# Reading a nanobody interface on a HicB antitoxin

The binder covers a patch of β-strands and adjoining loops, with a helix along one edge, on a type II toxin-antitoxin system HicB family antitoxin from Alphaproteobacteria. The surface mixes hydrophobic side chains, glycines and acidic residues. Every structure and binding outcome here comes from computation, and none has been measured.

Target sequence: MACNERQALMSYIALIDGAPGGYGVSFPDLPGCVAMGDTLDEATKGAIESLREWVEETEAMGREIPAPRPVDQIVQDDEVREALSEGAILHSVVLIRNMGRKVKANMTLDSGVLAALDATADRLGTNRSSLVERMAQDHLAEYA

Starting nanobody (VHH): EVQLVESGGGLVQAGGSLRLSCVASGINADLNYMAWYRQPPGNERDWVATIPFRLKDYADSVKGRFTVSRDNAKNTLYLQMNSLEPEDTATYYCWDLRRKIWGQGTLVTVSS

Co-folded model of the target and the binder:
């Protein structure tokens, strides 16, 4: 596997609004990338999936992926300011690309941590690898 | 069962305007999560605009010329199309994002 000098985690700003009837998500930098949910948690999870799918589809069409703008620039858009004045919120969403292939990774972890990870995977009806992937997808933005 | 019916298509000269309607019917029909797509002759469907709840999002090629809106009292989604160009010629479809249901389409032809 080649080392990619541009493999820093990329995050895109999402706008989320909600009221009776559920929540909607859009991405100012990614036209047509949207998600929805009955709860904020569902909409946020959907946003992660929609971002990944949007990027995959756009690349499949041979189009470049717009670079994410920092929040300082995004809030200057008239449409964004209007949405925020009406109660929308900003949420940072990490782009994690699904390459469609599993690769073997060797890790050394504290034995207690590993046991807890395996016990949690068993309780959730999944396996270690799938749980680790889900944890990364859910939390990598916290380390950006 | 929810059904979507588009109307308002037709022949128009370049520079003209049309307003498309999409009427939703059926039990629990609502228009909270809707989009407009179009299919030019001989091509795949292209995204035009989405209103994933109350926010609106547009394809770059139509931004500033097209406006999506809805009238909940009439259970109708609208696409106002201004400054039409021949490249806007297509069959236009409304799409329910949650139910994953297409309408049957309405043809818009923009002549030079």
């Amino acid at each position: 596997m080649a080392c990619n000098e541009r493999q820093a985690l990329m995050s895109y700003i999402a706008l989320i609004d909600g009221a009776p009837g559920g929540y909607g998500v859009s991405f100012p930098d990614l036209p047509g990338c949207v998600a929805m949910g009955d709860t904020l948690d569902e909409a946020t999870k959907g946003a992660i999936e929609s971002l990944r799918e949007w990027v995959e589809e756009t690349e499949a069409m041979g189009r470049e992926i717009p670079a994410p703008r920092p929040v300082d620039q995004i809030v200057q858009d008239d449409e964004v300011r209007e949405a925020l004045s009406e109660g929308a919120i900003l949420h940072s969403v990490v782009l994690i690309r699904n390459m469609g292939r599993k690769v073997k990774a060797n890790m050394t972890l504290d034995s207690g941590v590993l046991a807890a990870l395996d016990a949690t995977a068993d309780r959730l009806g999944t396996n270690r690898s799938s749980l680790v992937e889900r944890m990364a997808q859910d939390h990598l933005a916290e380390y950006a | 069962e929810v059904q979507l019916v588009e109307s308002g298509g037709g022949l128009v000269q370049a520079g003209g305007s049309l307003r498309l309607s999409c009427v939703a019917s059926g039990i629990n029909a609502d228009l909270n999560y809707m989009a407009w797509y179009r299919q030019p002759p001989g091509n795949e469907r292209d995204w035009v605009a989405t209103i994933p709840f109350r926010l609106k999002d547009y394809a770059d090629s139509v931004k500033g010329r097209f406006t999506v809106s809805r009238d909940n009292a009439k259970n109708t989604l609208y696409l106002q199309m201004n400054s039409l160009e021949p490249e806007d010629t297509a069959t236009y479809y409304c799409w329910d994002l949650r139910r994953k249901i297409w309408g049957q389409g309405t043809l818009v032809t923009v002549s030079s």

Residues are numbered sequentially along each chain, without an antibody numbering scheme. The nanobody meets the target mainly through CDR2, with help from CDR1, CDR3 and framework residue W47. Each variant is built from the best design so far, called the parent, and compared with it.

## 1. Y33F

Binder Y33, in CDR1, rests against target M36. The predicted effect of Y33F is that binding gets stronger, and this variant becomes the parent.

Phenylalanine keeps M36 and adds target G22 and Y23. Binder P52 and L55 also reach target G24 and V25, while F53 loses G22. The gain may reflect a snugger fit of the ring and its neighbors in this particular design.

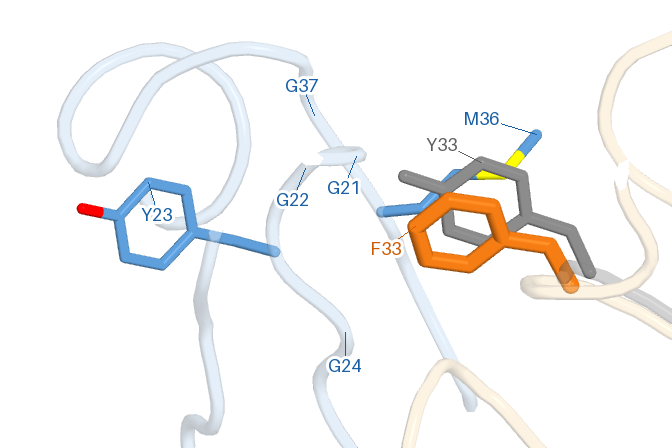
Y33F near target G22, Y23 and M36, with the old side chain in gray, the new one in orange and target residues in blue. These views use one predicted model apiece and draw its polar contacts as dashes; the discussion ignores those that don't recur across predictions.

## 2. D57T

In CDR2, D57 hydrogen-bonds to the backbone of target G32. The D57T variant is expected to bind less tightly than the parent and is set aside.

Threonine preserves that bond. Elsewhere, binder P52 loses target G24, F33 picks it up, and R54 gains a salt bridge to target E86. These changes do not clearly explain the setback.

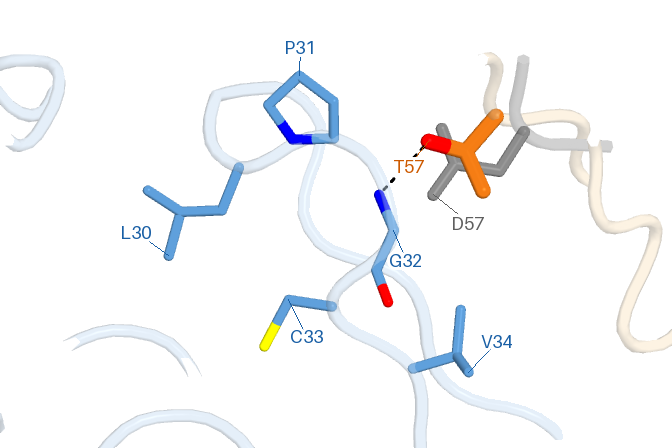
D57T beside target P31, G32 and C33.

## 3. F53G

The CDR2 ring of F53 lies against target D17, G18 and A19. Taken on its own, F53G appears binding-neutral in the model, so the parent stays.

Glycine makes no lasting contact, though binder D57 now touches target P31 and V34. That a whole ring can go suggests it contributes little, or that small adjustments make up for it.

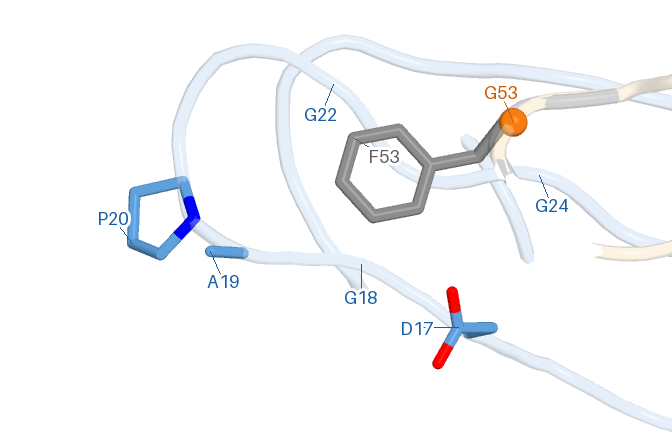
F53G near target D17, G18 and A19.

## 4. P52V

P52, also in CDR2, sits against target G24 and V34. The predicted effect of P52V is stronger binding, and the swap is carried forward alongside F33.

Valine keeps both partners, and binder R54 now leans on target E86. A branched hydrophobic side chain may fit these strands better, and releasing proline's backbone constraint may help the loop settle.

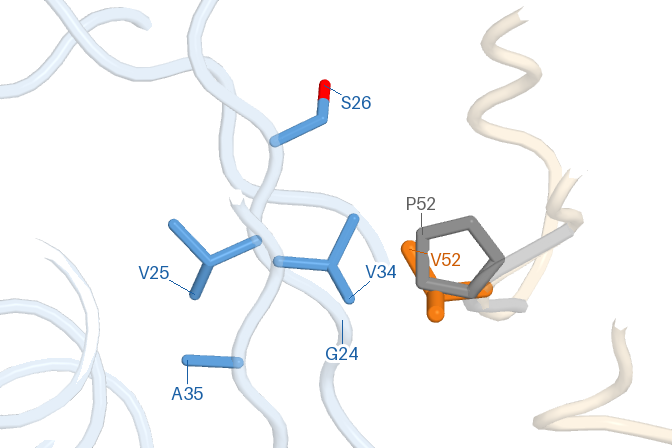
P52V facing target G24 and V34.

## 5. R54Y

CDR2 residue R54 lies against target D17 and E86, forming a salt bridge with the former and a hydrogen bond to the backbone of the latter. The R54Y variant is expected to bind less tightly than the parent, so arginine stays.

Tyrosine only grazes these residues. A neutral, rigid ring probably cannot replace a long cationic side chain in such acidic surroundings.

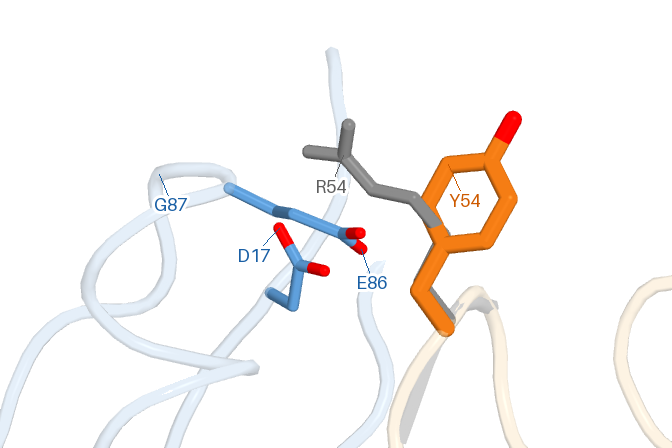
R54Y beside target D17 and E86.

## 6. F33V + T50V

Binder F33 covers target G22, Y23 and M36, while T50 in CDR2 touches V34. Together, these swaps appear to disfavor binding in the model, and neither is kept.

V50 retains target V34, but V33 merely brushes G24 and M36. Binder R54 shifts toward target A83 and E86, and L55 loses I16 and D17. Losing the ring is a plausible cause, although the paired swaps cannot be separated.

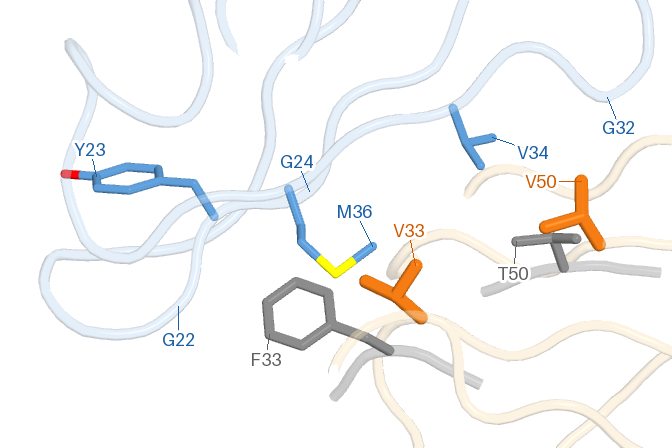
F33V + T50V near target G22, Y23, G24, V34 and M36.

## 7. F53L

In this parent, F53 touches target D17 and G18. The modelled effect of F53L is that binding gets neither stronger nor weaker, and the parent is retained.

Leucine keeps D17 and trades G18 for Y23, while binder L97 and R98 reach target V34 and M36, respectively. As with glycine, position 53 seems tolerant, and added contacts need not bring a predicted gain.

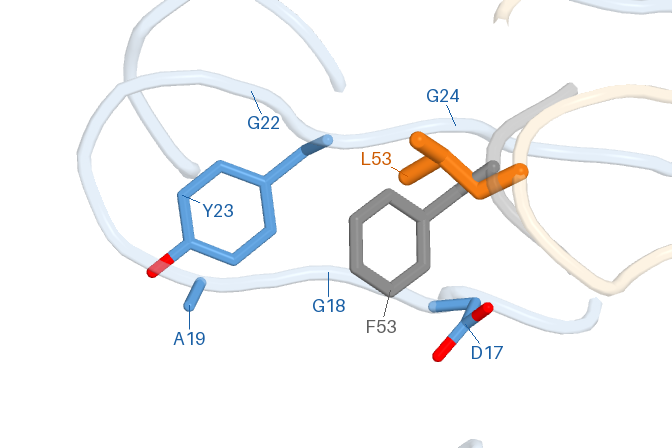
F53L near target D17, G18 and Y23.

## 8. L55F

L55 in CDR2 nestles among target strand residues L15, I16, D17, V25 and S26. The L55F variant is predicted to bind less tightly than the parent and is dropped.

Phenylalanine keeps L15 and S26 but exchanges the rest for target P28, E79 and V80. The larger ring seems unable to occupy leucine's seat and turns toward the helix. Shape probably matters here as well as hydrophobicity.

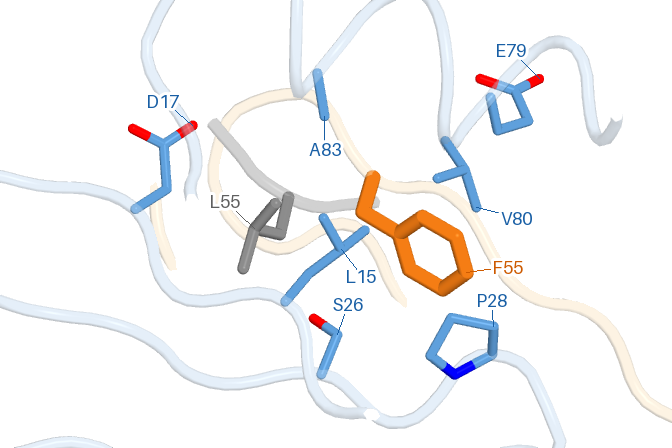
L55F among target L15, D17, S26, P28, E79 and V80.

## 9. D57G + L97I

Binder D57 bonds to the backbone of target G32, and L97 in CDR3 touches M36. As a pair, the swaps are predicted to disfavor binding, so both are left behind.

Isoleucine still meets M36, but glycine loses the hydrogen bond, and binder F53 slips off target G18. The missing bond or a looser CDR2 could be responsible, though this variant cannot clear L97I.

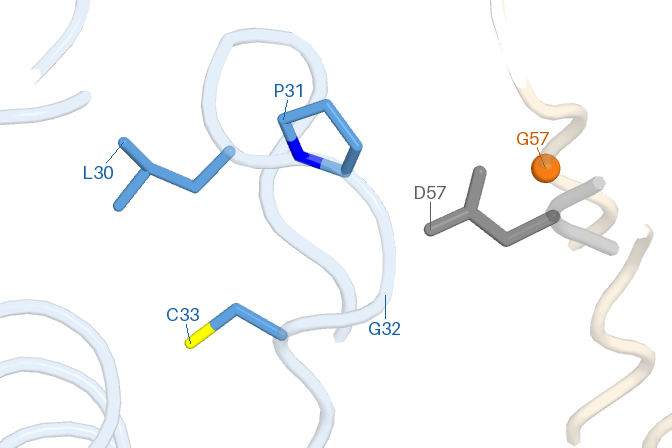
D57G beside target P31, G32 and C33.

## 10. F53V + D57T

Binder F53 contacts target D17 and G18, and D57 bonds to the G32 backbone. The predicted effect of F53V + D57T is stronger binding, and both swaps enter the parent.

Valine keeps D17 and G18 and adds Y23, while threonine maintains the hydrogen bond. D57T alone fared worse in variant 2, but that parent still had P52, and F53V is untested alone. The credit therefore belongs to the combination, which may seat CDR2 better.

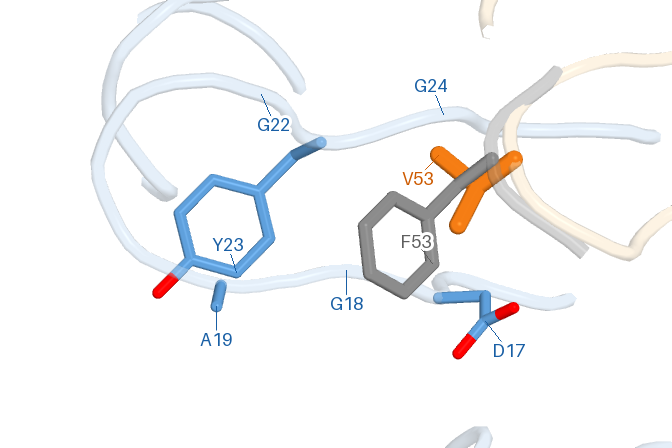
F53V near target D17, G18 and Y23.

## 11. R54L

R54 still bridges target D17 and E86, and now also makes a backbone hydrogen bond with D17. The R54L variant is expected to bind less tightly than the parent and is not adopted.

Only the backbone bond survives. As with tyrosine, the salt bridge and the hold on E86 disappear, suggesting that the arginine side chain does work the backbone cannot do alone.

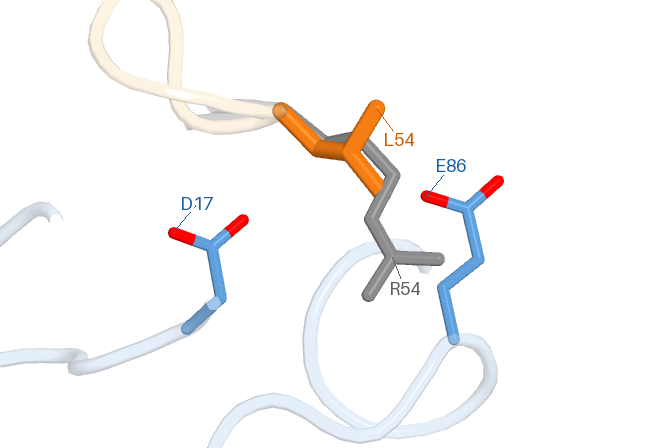
R54L beside target D17 and E86.

## 12. R98K

R98 in CDR3 forms a salt bridge with target D38. By itself, R98K is computed to be binding-neutral, and the parent keeps arginine.

Lysine preserves the salt bridge and also touches target M36. Either long, positive side chain seems able to serve this acidic loop residue.

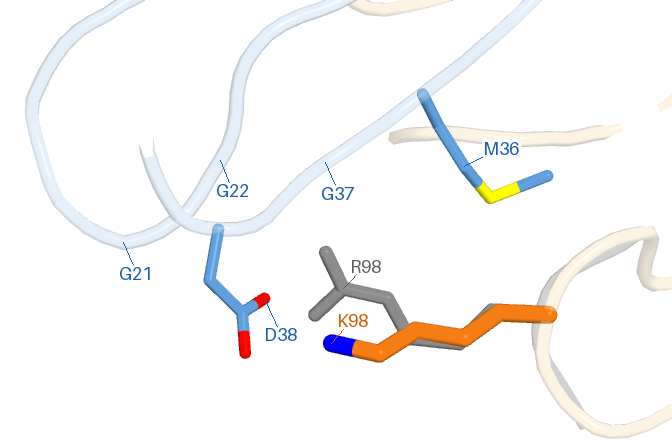
R98K near target M36 and D38.

## 13. F33I + R54H

Binder F33 spans target G22, Y23 and M36, while R54 links D17 and E86. The predicted effect of these swaps is much weaker binding, and the variant is discarded.

Isoleucine retains only M36. Histidine hydrogen-bonds to D17 and touches A83 and E86, but forms no salt bridge, consistent with its usually neutral state. Binder T50 loses target V34, and L55 moves from I16 and D17 toward the helix. The disruption is widespread, and either swap could contribute.

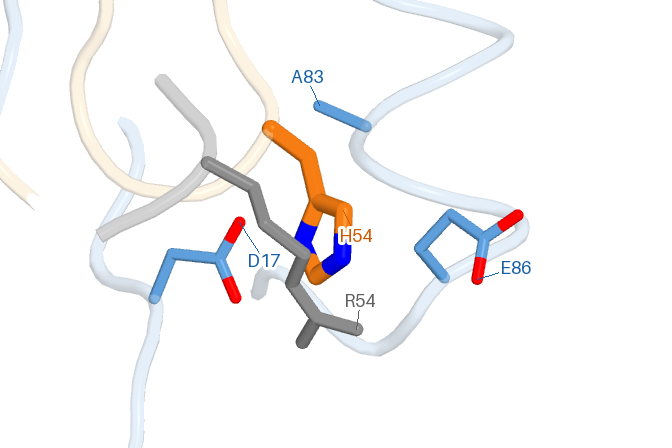
R54H near target D17, A83 and E86.

## 14. F33Y + L97I

Binder F33 and L97 share target M36, with F33 also touching G22 and Y23. The F33Y + L97I variant is predicted to bind about as well as the parent, which stays in place.

Both new residues keep M36. Tyrosine loses G22 but still touches target Y23 and hydrogen-bonds to its backbone, while binder V53 loses G18. These conservative swaps may each be harmless, or their effects may cancel.

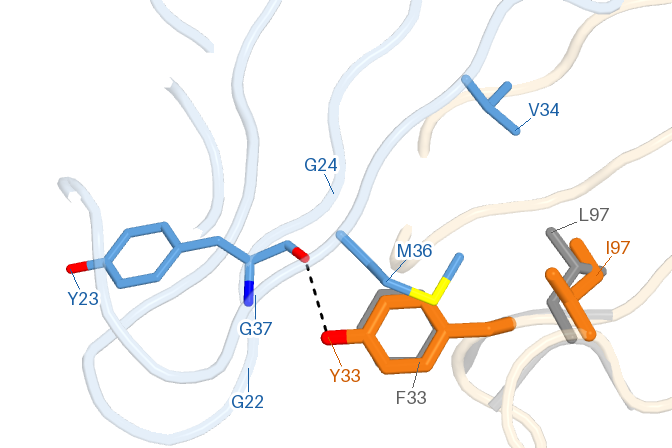
F33Y + L97I near target G22, Y23, V34 and M36.

## 15. Y58P

Y58 in CDR2 has only a glancing contact with target P31. Taken on its own, Y58P appears to disfavor binding in the model and is not kept.

Proline just skims target E79, and neighboring binder T57 loses its bond to G32. Proline restricts the backbone and lacks an amide hydrogen, so it may distort this stretch. A residue can matter through the neighbors it positions.

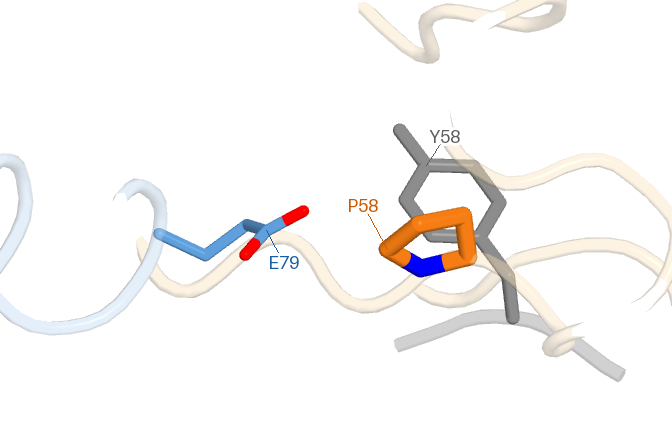
Y58P with target E79.

## 16. R54K + L55T

Binder R54 engages target D17 and E86, while L55 sits among L15, I16, D17, V25 and S26. The computed effect of R54K + L55T is that binding gets far weaker, so the parent stands.

Lysine keeps just the backbone bond to D17, making no salt bridge despite its charge. The smaller, more polar threonine only brushes L15, D17, S26 and A83. Binder T50, T57 and L97 also lose their usual partners. Changing these adjacent residues probably unseats CDR2, but their shares of the loss are unknown.

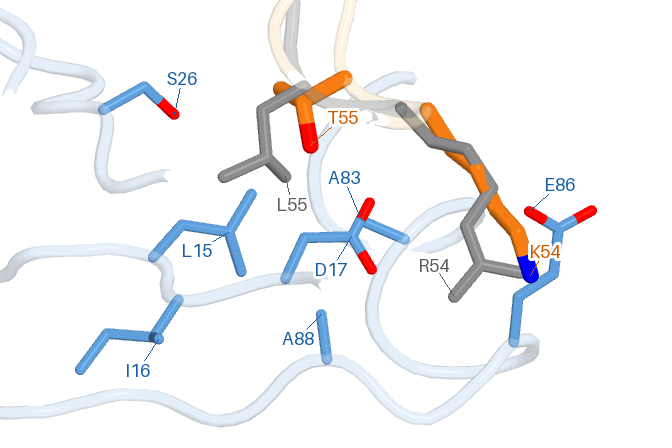
R54K + L55T near target L15, D17, S26, A83 and E86.

## 17. F33Y

The parent's F33 lies against target G22, Y23 and M36. The F33Y variant is expected to bind about as well as the parent, and phenylalanine remains.

As in variant 14, tyrosine gains the bond to the Y23 backbone while contacts with target G22 and G18 lapse, perhaps an even trade. That match suggests L97I matters little. Phenylalanine's advantage in variant 1 apparently depends on context, since CDR2 has changed in between.

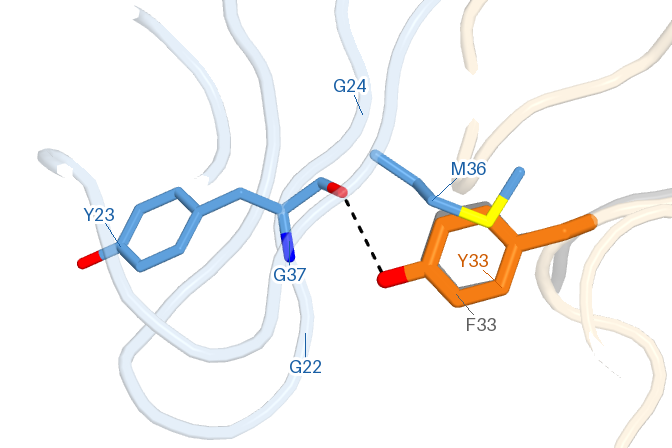
F33Y near target G22, Y23 and M36.

## 18. N28G + F33Y

Binder N28 in CDR1 has no persistent contact with the target, while F33 touches G22, Y23 and M36. Together, the swaps appear binding-neutral in the model, and neither is carried forward.

Glycine also stays clear of the target, and tyrosine behaves as before. Comparison with variant 17 suggests that N28G has little effect.

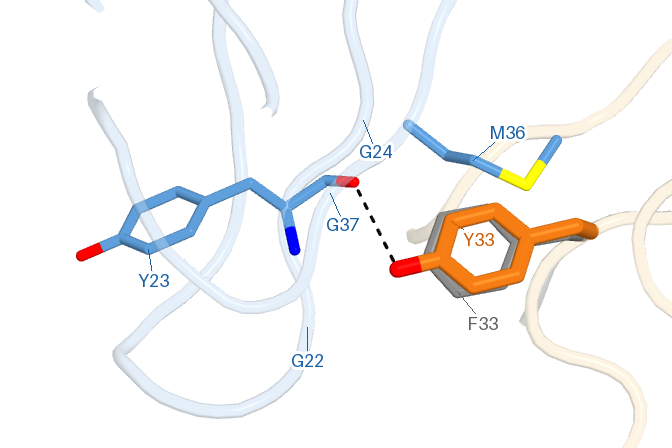
F33Y alongside target G22, Y23, G24 and M36.

## The resulting design

The best design is variant 10, carrying Y33F + P52V + F53V + D57T. It is predicted to bind far better than the starting nanobody, with a confidently modelled interface.

Final sequence: EVQLVESGGGLVQAGGSLRLSCVASGINADLNFMAWYRQPPGNERDWVATIVVRLKTYADSVKGRFTVSRDNAKNTLYLQMNSLEPEDTATYYCWDLRRKIWGQGTLVTVSS

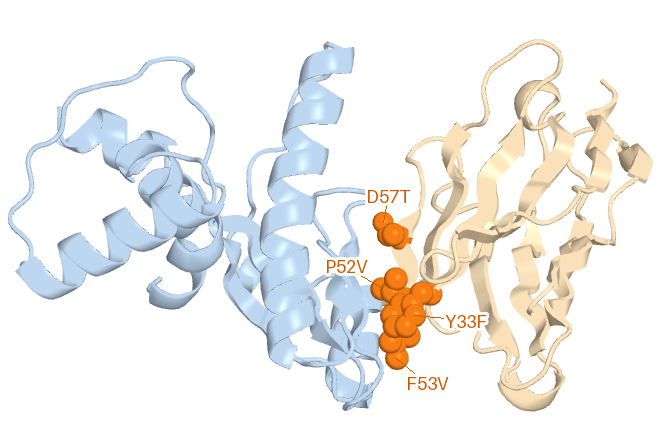
The final complex, with the target in pale blue, the binder in pale orange and side chains that differ from the start as orange spheres.

## What this target wants from a binder

The predictions favor a closely fitted CDR2. Arginine at binder position 54 links target D17 and E86, and leucine at 55 fits against L15, I16, V25 and S26. Every variant replacing either fares worse. Valine at 52 is preferred to proline over target G24 and V34. Position 53 is forgiving, with valine favored in combination with threonine at 57, whose small polar side chain accompanies a hydrogen bond to the target G32 backbone.

Around this core, the predictions favor an aromatic ring at binder position 33 against target Y23 and M36, with phenylalanine and tyrosine comparable in the final setting. Leucine or isoleucine at 97 serves M36, and arginine or lysine at 98 pairs with D38. Binder T50 touches target V34 and W47 covers P31 and G32, though neither is tested alone.

The swaps to avoid, on these predictions, are uncharged residues at 54, a bulky ring at 55 and proline at 58. Aliphatic residues at 33, lysine at 54, threonine at 55 and glycine at 57 are also suspect, although each appears only in a paired swap.